# Mutating a nanobody against adenosylcobinamide kinase

The target was adenosylcobinamide kinase from Eubacteriales.

Target sequence: MIFITGGQAQGKTEFAYSFFQDKDIAAADGRCSGYGEALEAELILHLECYVLRLMQEGTDPAVFAGELIEKNGGAVVVADEIGCGIVPADAFAREYREKDGRVCQKIAAFSDEVYRVVCGLGSRIK

Starting nanobody, numbered sequentially along the chain: QVQLVESGGGSVQPGESLRLSCQASGRDSGLSRMAWYRQAPGKQRELVARILKRGYAKYGDSAWGRFTISRDNTRNTVYLQMTSLNVEDTAVYYCNGRTMPRGLRGRAEDYWGRGTQVTVSS

The predicted pose of the binder on its target:
């Protein structure tokens, strides 16, 4: 697994494409795609949105992270960083930040390589 | 290295069926995806169908409802069952296989067959 993280709009998706020879990619987007699609996708976009949706549905996001590792351990995974900066006052936003952080830790620990993208530049941190 | 060899192409009449096969060989232990593409004269290459390792398939618009992709992972073979063929299906059909980044392999790698001609004419 390749895990790619960074701030919103830093060019993570274009950096993820650099792991493929062309852009005909089986992608699942956490903003709109089903959870089952993510288990077979080549590229997973917006992992943080899958976490949010699972929390809103009352499902443990860590279970989903475990399924990704077990069933789709070769995927390229992209997530926006949401755990940086001022701690949110809202209880749900704090819980989201915590659960997303735990999911990202689990994915990063499994991944062979982890990148942080800043201004379109990918830096290998694992 | 992975080598892809297509077979089953030929000339048929409109309304007939063909089954294409593509066998993967070489020392690479697995393909994450296999796919069929086609290129008609004067047109760009287009996706016909793709199938992921666990059987999830996607079809291009031109193939929808008429073609079925399948794979046999034990034989490293992908099939395209084509039915209700028409003259617009005349093209060179290419097999594609992909490996995903893992372990020491730093990026996805695509492999292509030489293609097999399918001709539909009356």
């Amino acid at each position: 697994m390749i895990f790619i993280t960074g701030g919103q709009a830093q060019g993570k998706t274009e950096f993820a494409y650099s792991f493929f020879q062309d852009k005909d990619i089986a992608a699942a987007d956490g903003r709109c795609s089903g959870y089952g699609e993510a288990l077979e996708a080549e590229l997973i976009l917006h992992l943080e949105c899958y976490v949010l949706r699972l929390m809103q549905e009352g499902t443990d996001p860590a279970v989903f992270a475990g399924e990704l590792i077990e069933k789709n351990g070769g995927a390229v995974v992209v997530a926006d960083e949401i755990g940086c900066g001022i701690v949110p006052a809202d209880a749900f936003a704090r819980e989201y930040r915590e659960k997303d952080g735990r999911v990202c830790q689990k994915i990063a620990a499994f991944s062979d390589e982890v990148y942080r993208v800043v201004c379109g530049l990918g830096s290998r941190i694992k | 290295q992975v080598q892809l060899v297509e077979s089953g192409g030929g000339s048929v009449q409109p309304g007939e069926s063909l089954r294409l096969s593509c066998q993967a060989s070489g020392r690479d232990s697995g393909l994450s995806r296999m796919a069929w593409y086609r290129q008609a004269p004067g047109k760009q290459r287009e996706l016909v169908a793709r199938i992921l390792k666990r059987g999830y398939a996607k079809y291009g618009d031109s193939a929808w409802g008429r073609f079925t992709i399948s794979r046999d992972n034990t034989r490293n073979t992908v099939y395209l069952q084509m039915t209700s063929l028409n003259v617009e299906d005349t093209a060179v059909y290419y097999c594609n296989g992909r490996t995903m980044p893992r372990g020491l392999r730093g990026r996805a790698e695509d492999y292509w067959g030489r293609g097999t001609q399918v001709t539909v004419s009356s």

All structures and binding effects here were predicted by computer, not measured.

## M100I and R107K

Predicted binding after M100I and R107K was better than that of the starting nanobody. In CDR3, Met100 had rested against the target's Phe20 and Glu42, whereas Ile100 sat against Gly74. Lys107 kept the arginine's contact with target Phe19, but its hydrogen bond went to the backbone of Ser18 instead of Phe20. The binder's Leu104 also settled onto Phe19.

A closer fit around this target helix may have outweighed the hydrogen bonds lost at binder Tyr37 and Gly103. Neither mutation could be credited alone, and both entered the working design.

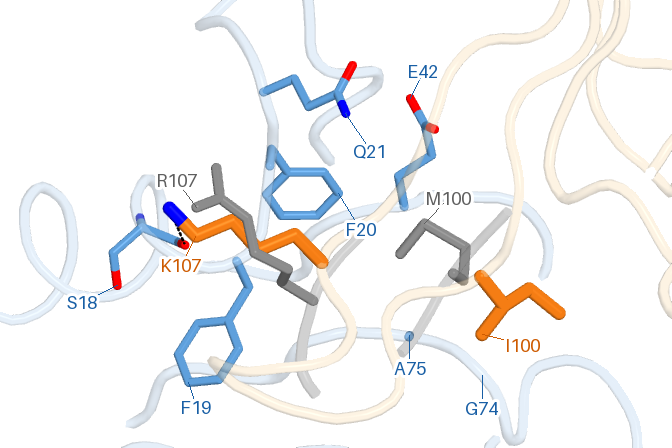
R107K and M100I near target Ser18, Phe19, Phe20, Glu42 and Gly74, with old side chains in gray, new ones in orange and target residues in blue. Here and below, any dashes link polar atoms that lie close in one sampled model; the text counts only contacts that most of the models share.

## G103N and K107T

Together, G103N and K107T were expected to weaken the complex greatly. In CDR3, Gly103 had only grazed the target's Ile2, Phe19 and Glu113, while Lys107 reached Ser18 and Phe19. The variant could not be placed reliably on the target. Threonine may have been too short, or the loop may have needed glycine's flexibility. The pair was dropped.

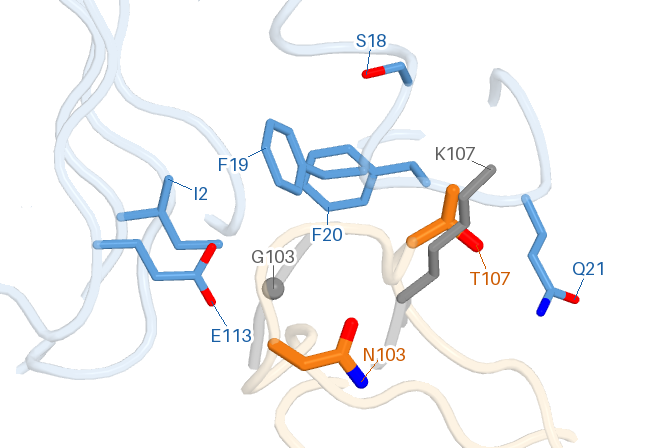
K107T and G103N beside target Ile2, Ser18, Phe19 and Glu113.

## G103M and L104T

In the working design, G103M with L104T seemed highly unfavorable to predicted binding. The binder's Leu104 had covered the target's Phe15, Ser18, Phe19 and Tyr115, a largely aromatic patch that suits a greasy side chain. No trustworthy pose emerged. Smaller, more polar threonine plausibly covered that patch poorly, though replacing the glycine could also have been responsible. Neither was kept.

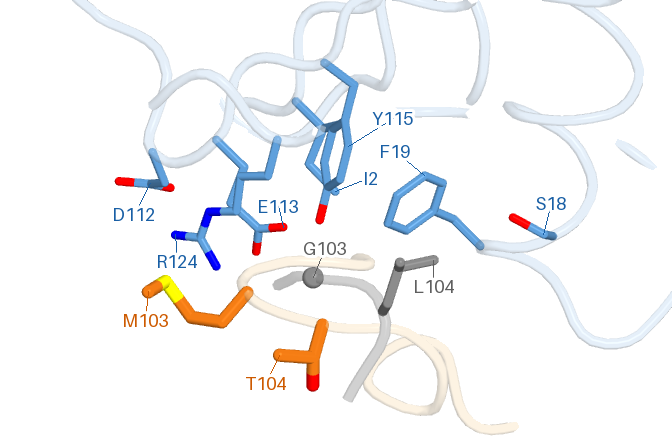
L104T and G103M near target Ser18, Phe19, Glu113 and Tyr115.

## G103T

With G103T alone, the modelled interaction was undermined. The new threonine leaned on the target's Glu113, and the backbone of binder Leu104 gained a hydrogen bond to the same residue. Those added contacts did not explain the loss. Perhaps this part of CDR3 needed a backbone shape that glycine adopts more easily. Gly103 stayed.

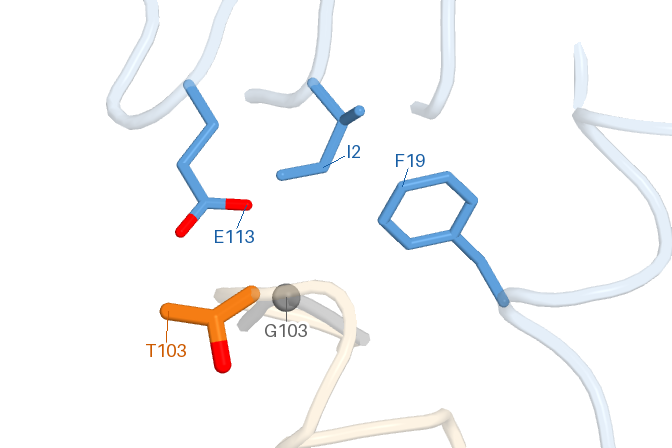
G103T with target Ile2, Phe19 and Glu113.

## Y56K and P101I

Introduced together, Y56K and P101I were a major setback for predicted binding. Tyr56 in CDR2 had hydrogen-bonded through its backbone to target Glu40, and Pro101 in CDR3 had nestled against target Ile2 and Phe20. The variant's position on the target was uncertain. Losing proline's rigid ring may have loosened CDR3, but the effects could not be separated, and both mutations were discarded.

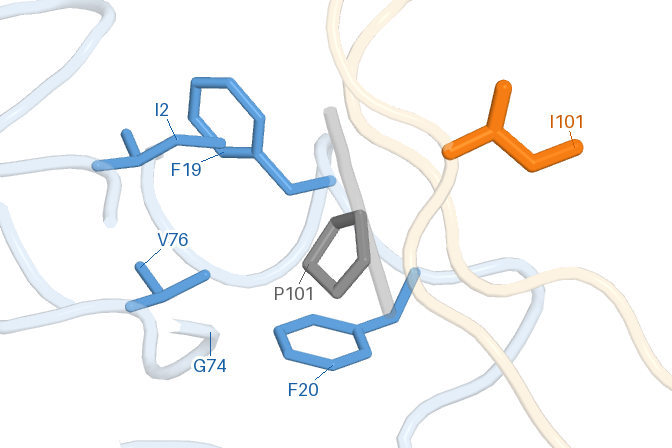
P101I near target Ile2, Phe19 and Phe20, with the variant laid onto the earlier design's pose.

## R33G and Y56F

Computed binding after R33G and Y56F was worse than that of the working design. Arg33 in CDR1 had formed salt bridges with the target's Asp24 and Glu42 and a hydrogen bond to the Asp24 backbone. Glycine made no lasting contact. The binder's Phe56 kept the backbone bond to target Glu40 and lay against Glu37 and Glu40, so the missing positive charge looked the likelier cause. The variant was set aside.

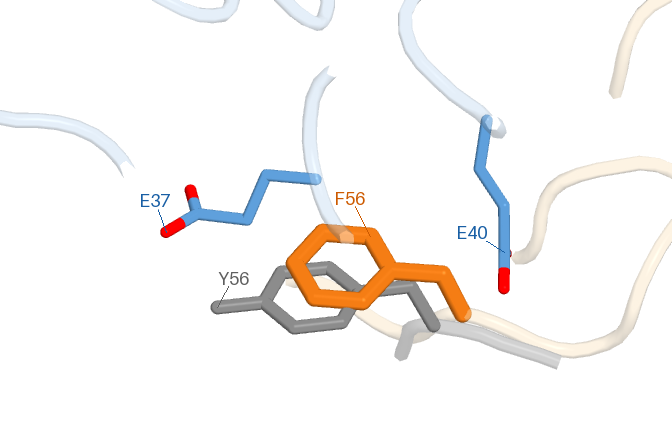
Y56F next to target Glu37 and Glu40.

## R50M and R98K

The combination of R50M and R98K was expected to weaken the complex severely. Arg50 in CDR2 had paired with target Asp24 and touched Ala26. Arg98 in CDR3 had bridged target Asp22 and Glu42 while hydrogen-bonding to the Asp24 backbone.

No dependable pose was found. Methionine removed a charge, and lysine lacks the broad guanidinium group that lets arginine hold several partners at once. Either could have mattered, and both arginines stayed.

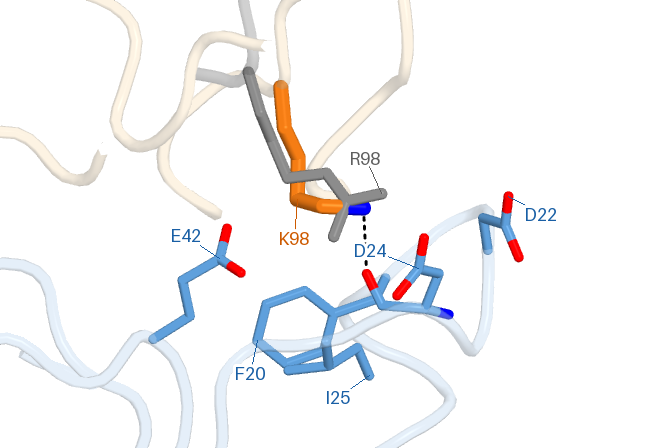
R98K among target Asp22, Asp24 and Glu42.

## R98A

On its own, R98A appeared strongly unfavorable to predicted binding. Alanine lost the salt bridges and the hydrogen bond, and merely brushed the target's Glu42. New hydrogen bonds from binder Tyr37 to target Asp24 and from binder Ala108 to target Gln21 did not compensate. This single mutation pointed to Arg98 as an anchor in the acidic cluster, and the arginine was retained.

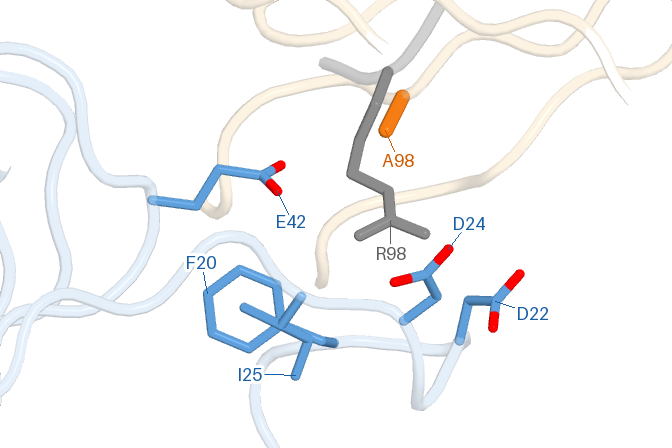
R98A facing target Asp22, Asp24 and Glu42.

## S32A and R54S

S32A and R54S undermined the predicted interaction. In CDR1, alanine lacked the hydroxyl with which Ser32 had hydrogen-bonded to target Glu42. In CDR2, Arg54 had lain along target Glu40 and Lys71 and bonded to Glu40 through its backbone. Ser54 still hydrogen-bonded to Glu40 but gave up the packing. Either loss may have outweighed relief from the like charge of Lys71, and neither mutation was kept.

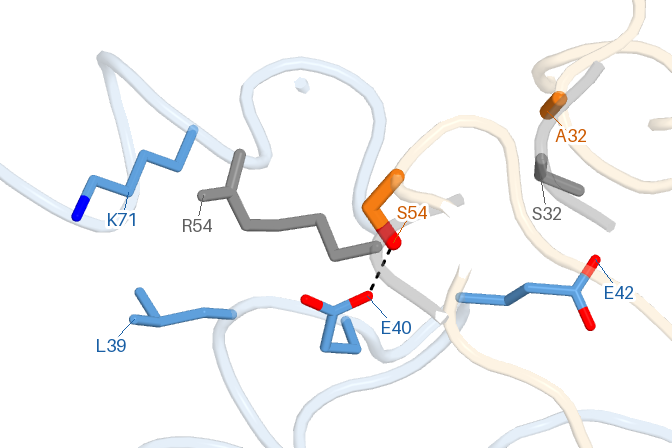
R54S and S32A with target Glu40, Glu42 and Lys71.

## R54A and I100M

The pairing of R54A and I100M was a setback for modelled binding. The binder's Ala54 had no stable hold on the target, while the restored Met100 touched target Glu42, Gly74 and Ala75. Shortening residue 54 was a plausible cause, although methionine's wider contacts did not prove it harmless. The working design was unchanged.

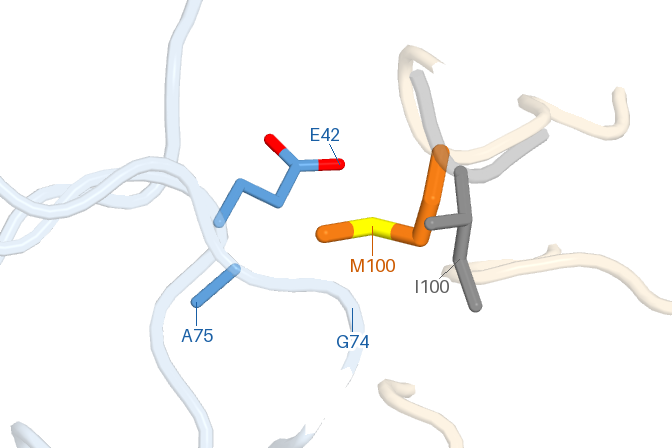
I100M beside target Glu42, Gly74 and Ala75.

## R33K and D110N

Predicted binding after R33K and D110N was better than that of the working design. The binder's Lys33 kept the salt bridge to target Glu42 and the bond to the Asp24 backbone, though not the Asp24 salt bridge in this model. In CDR3, Asp110 had sat close to the target's equally negative Asp22. Neutral Asn110 hydrogen-bonded to it instead, and also to target Gln21, which gained a backbone bond with binder Ala108.

Turning repulsion into a hydrogen bond was an appealing explanation, but D110N was never tested alone. Both mutations were carried forward.

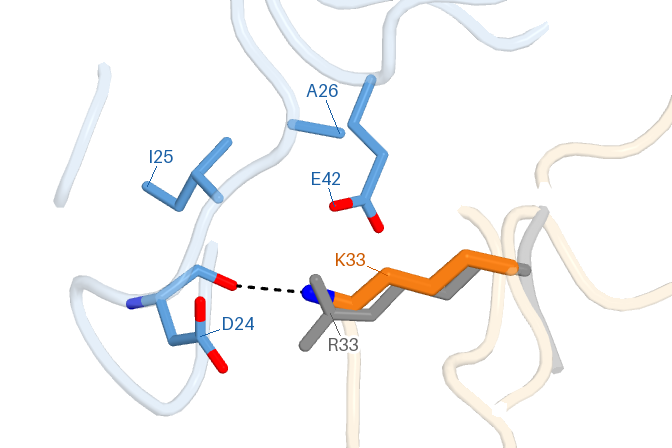
R33K with target Asp24, Ala26 and Glu42.

## K33R and P101F

K33R with P101F was expected to weaken the complex sharply. The binder's Lys33 had engaged target Asp24 and Glu42, and its Pro101 had fitted against target Ile2, Phe19 and Phe20. The variant yielded no credible pose. Because arginine had served at position 33 earlier, suspicion fell on exchanging compact proline for bulky phenylalanine. Both mutations were left behind.

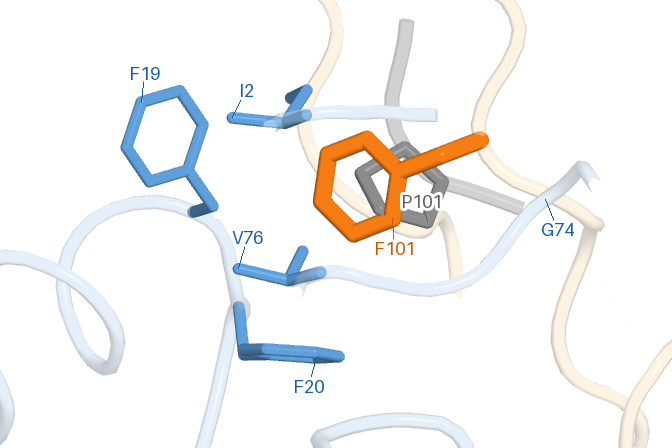
P101F near target Ile2, Phe19 and Phe20.

## Y56S

Placed in the working design, Y56S seemed favorable to predicted binding. Serine gave up the tyrosine's contact with target Glu37 but preserved the backbone hydrogen bond to Glu40, and binder Arg54 gained contact with target Leu39. The ring was evidently dispensable, and a small polar residue may have let CDR2 settle better against this acidic helix. Ser56 joined the working design.

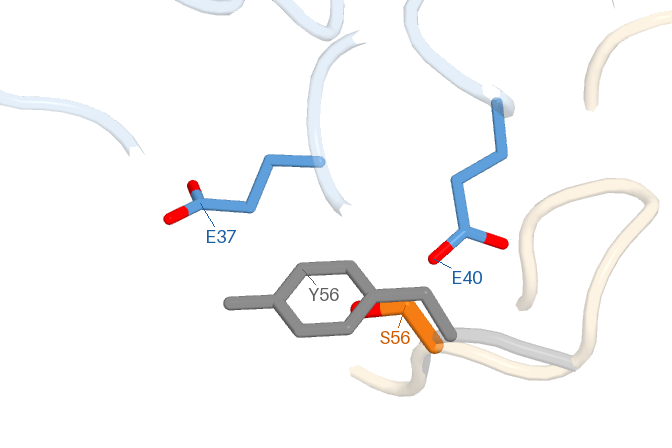
Y56S beside target Glu37 and Glu40.

## R54L

With R54L, the computed interaction was essentially undisturbed. Leucine kept the packing against target Leu39 and Glu40 and the backbone bond to Glu40, while shedding both the contact and the charge repulsion with Lys71. This suggested that position 54 needed some bulk more than a positive charge. With no clear gain, Arg54 stayed.

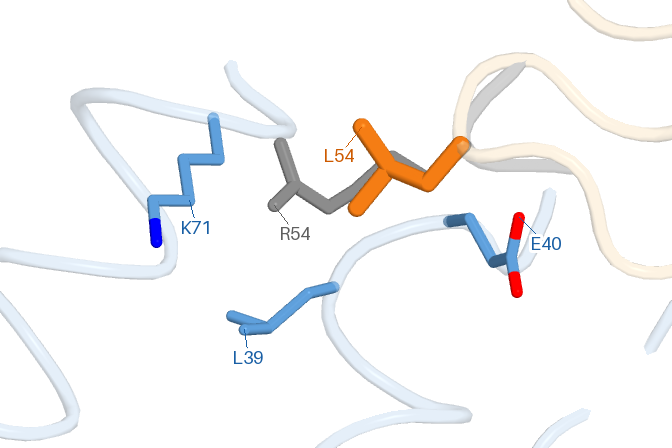
R54L with target Leu39, Glu40 and Lys71.

## I100K and L104I

Introduced into CDR3, I100K and L104I set predicted binding back. Lys100 scarcely reached target Gly74, where isoleucine had packed. Ile104 retained target Phe19 but lost Ser18 and Tyr115, perhaps because isoleucine branches closer to the backbone than leucine. Both positions lost packing, so neither could be blamed alone, and the pair was dropped.

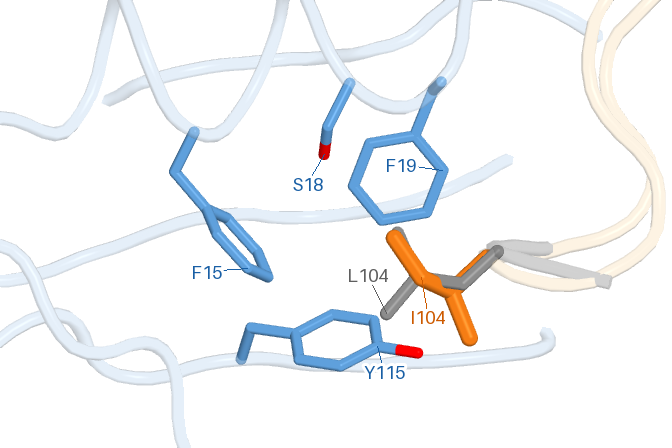
L104I near target Phe15, Ser18, Phe19 and Tyr115.

## The final design

The best design carried R33K, Y56S, M100I, R107K and D110N. Its interface was modelled with confidence, and its predicted binding was far better than that of the starting nanobody.

Final sequence: QVQLVESGGGSVQPGESLRLSCQASGRDSGLSKMAWYRQAPGKQRELVARILKRGSAKYGDSAWGRFTISRDNTRNTVYLQMTSLNVEDTAVYYCNGRTIPRGLRGKAENYWGRGTQVTVSS

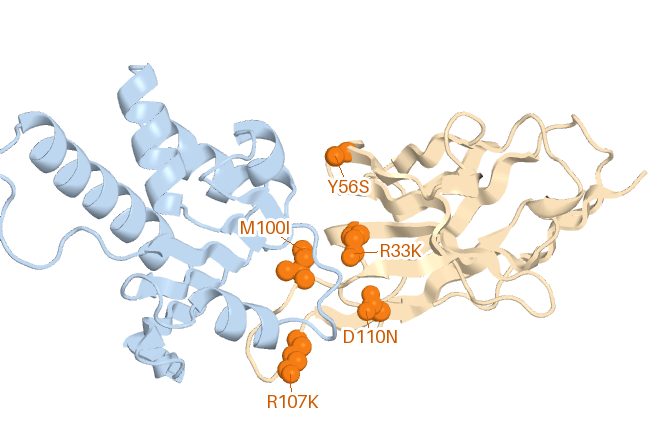
The whole final complex, with the target in pale blue, the binder in pale orange and side chains that differ from the start as orange spheres.

## What this target wants from a binder

The predictions favored positive charge facing the target's Asp22, Asp24 and Glu42. Binder Arg98 had the clearest support, accompanied by Lys33 and the hydroxyl of Ser32. At binder position 110, the better designs had a neutral hydrogen-bonding residue in place of an acid.

Around the target's Ile2, Ser18, Phe19, Phe20 and Tyr115, the models preferred a CDR3 with compact Pro101, flexible Gly103, hydrophobic Leu104 and long Lys107, with Ile100 nearby against target Gly74. Much of this evidence came from paired mutations. At target Glu40, they favored backbone hydrogen bonds from CDR2, a small serine at position 56 and a sizeable side chain, arginine or leucine, at 54.

The predictions argued against replacing Arg98 or Gly103 and, less directly, against replacing Pro101, removing the charge at 33 or shrinking residue 54. Extra contacts alone did not guarantee better predicted binding.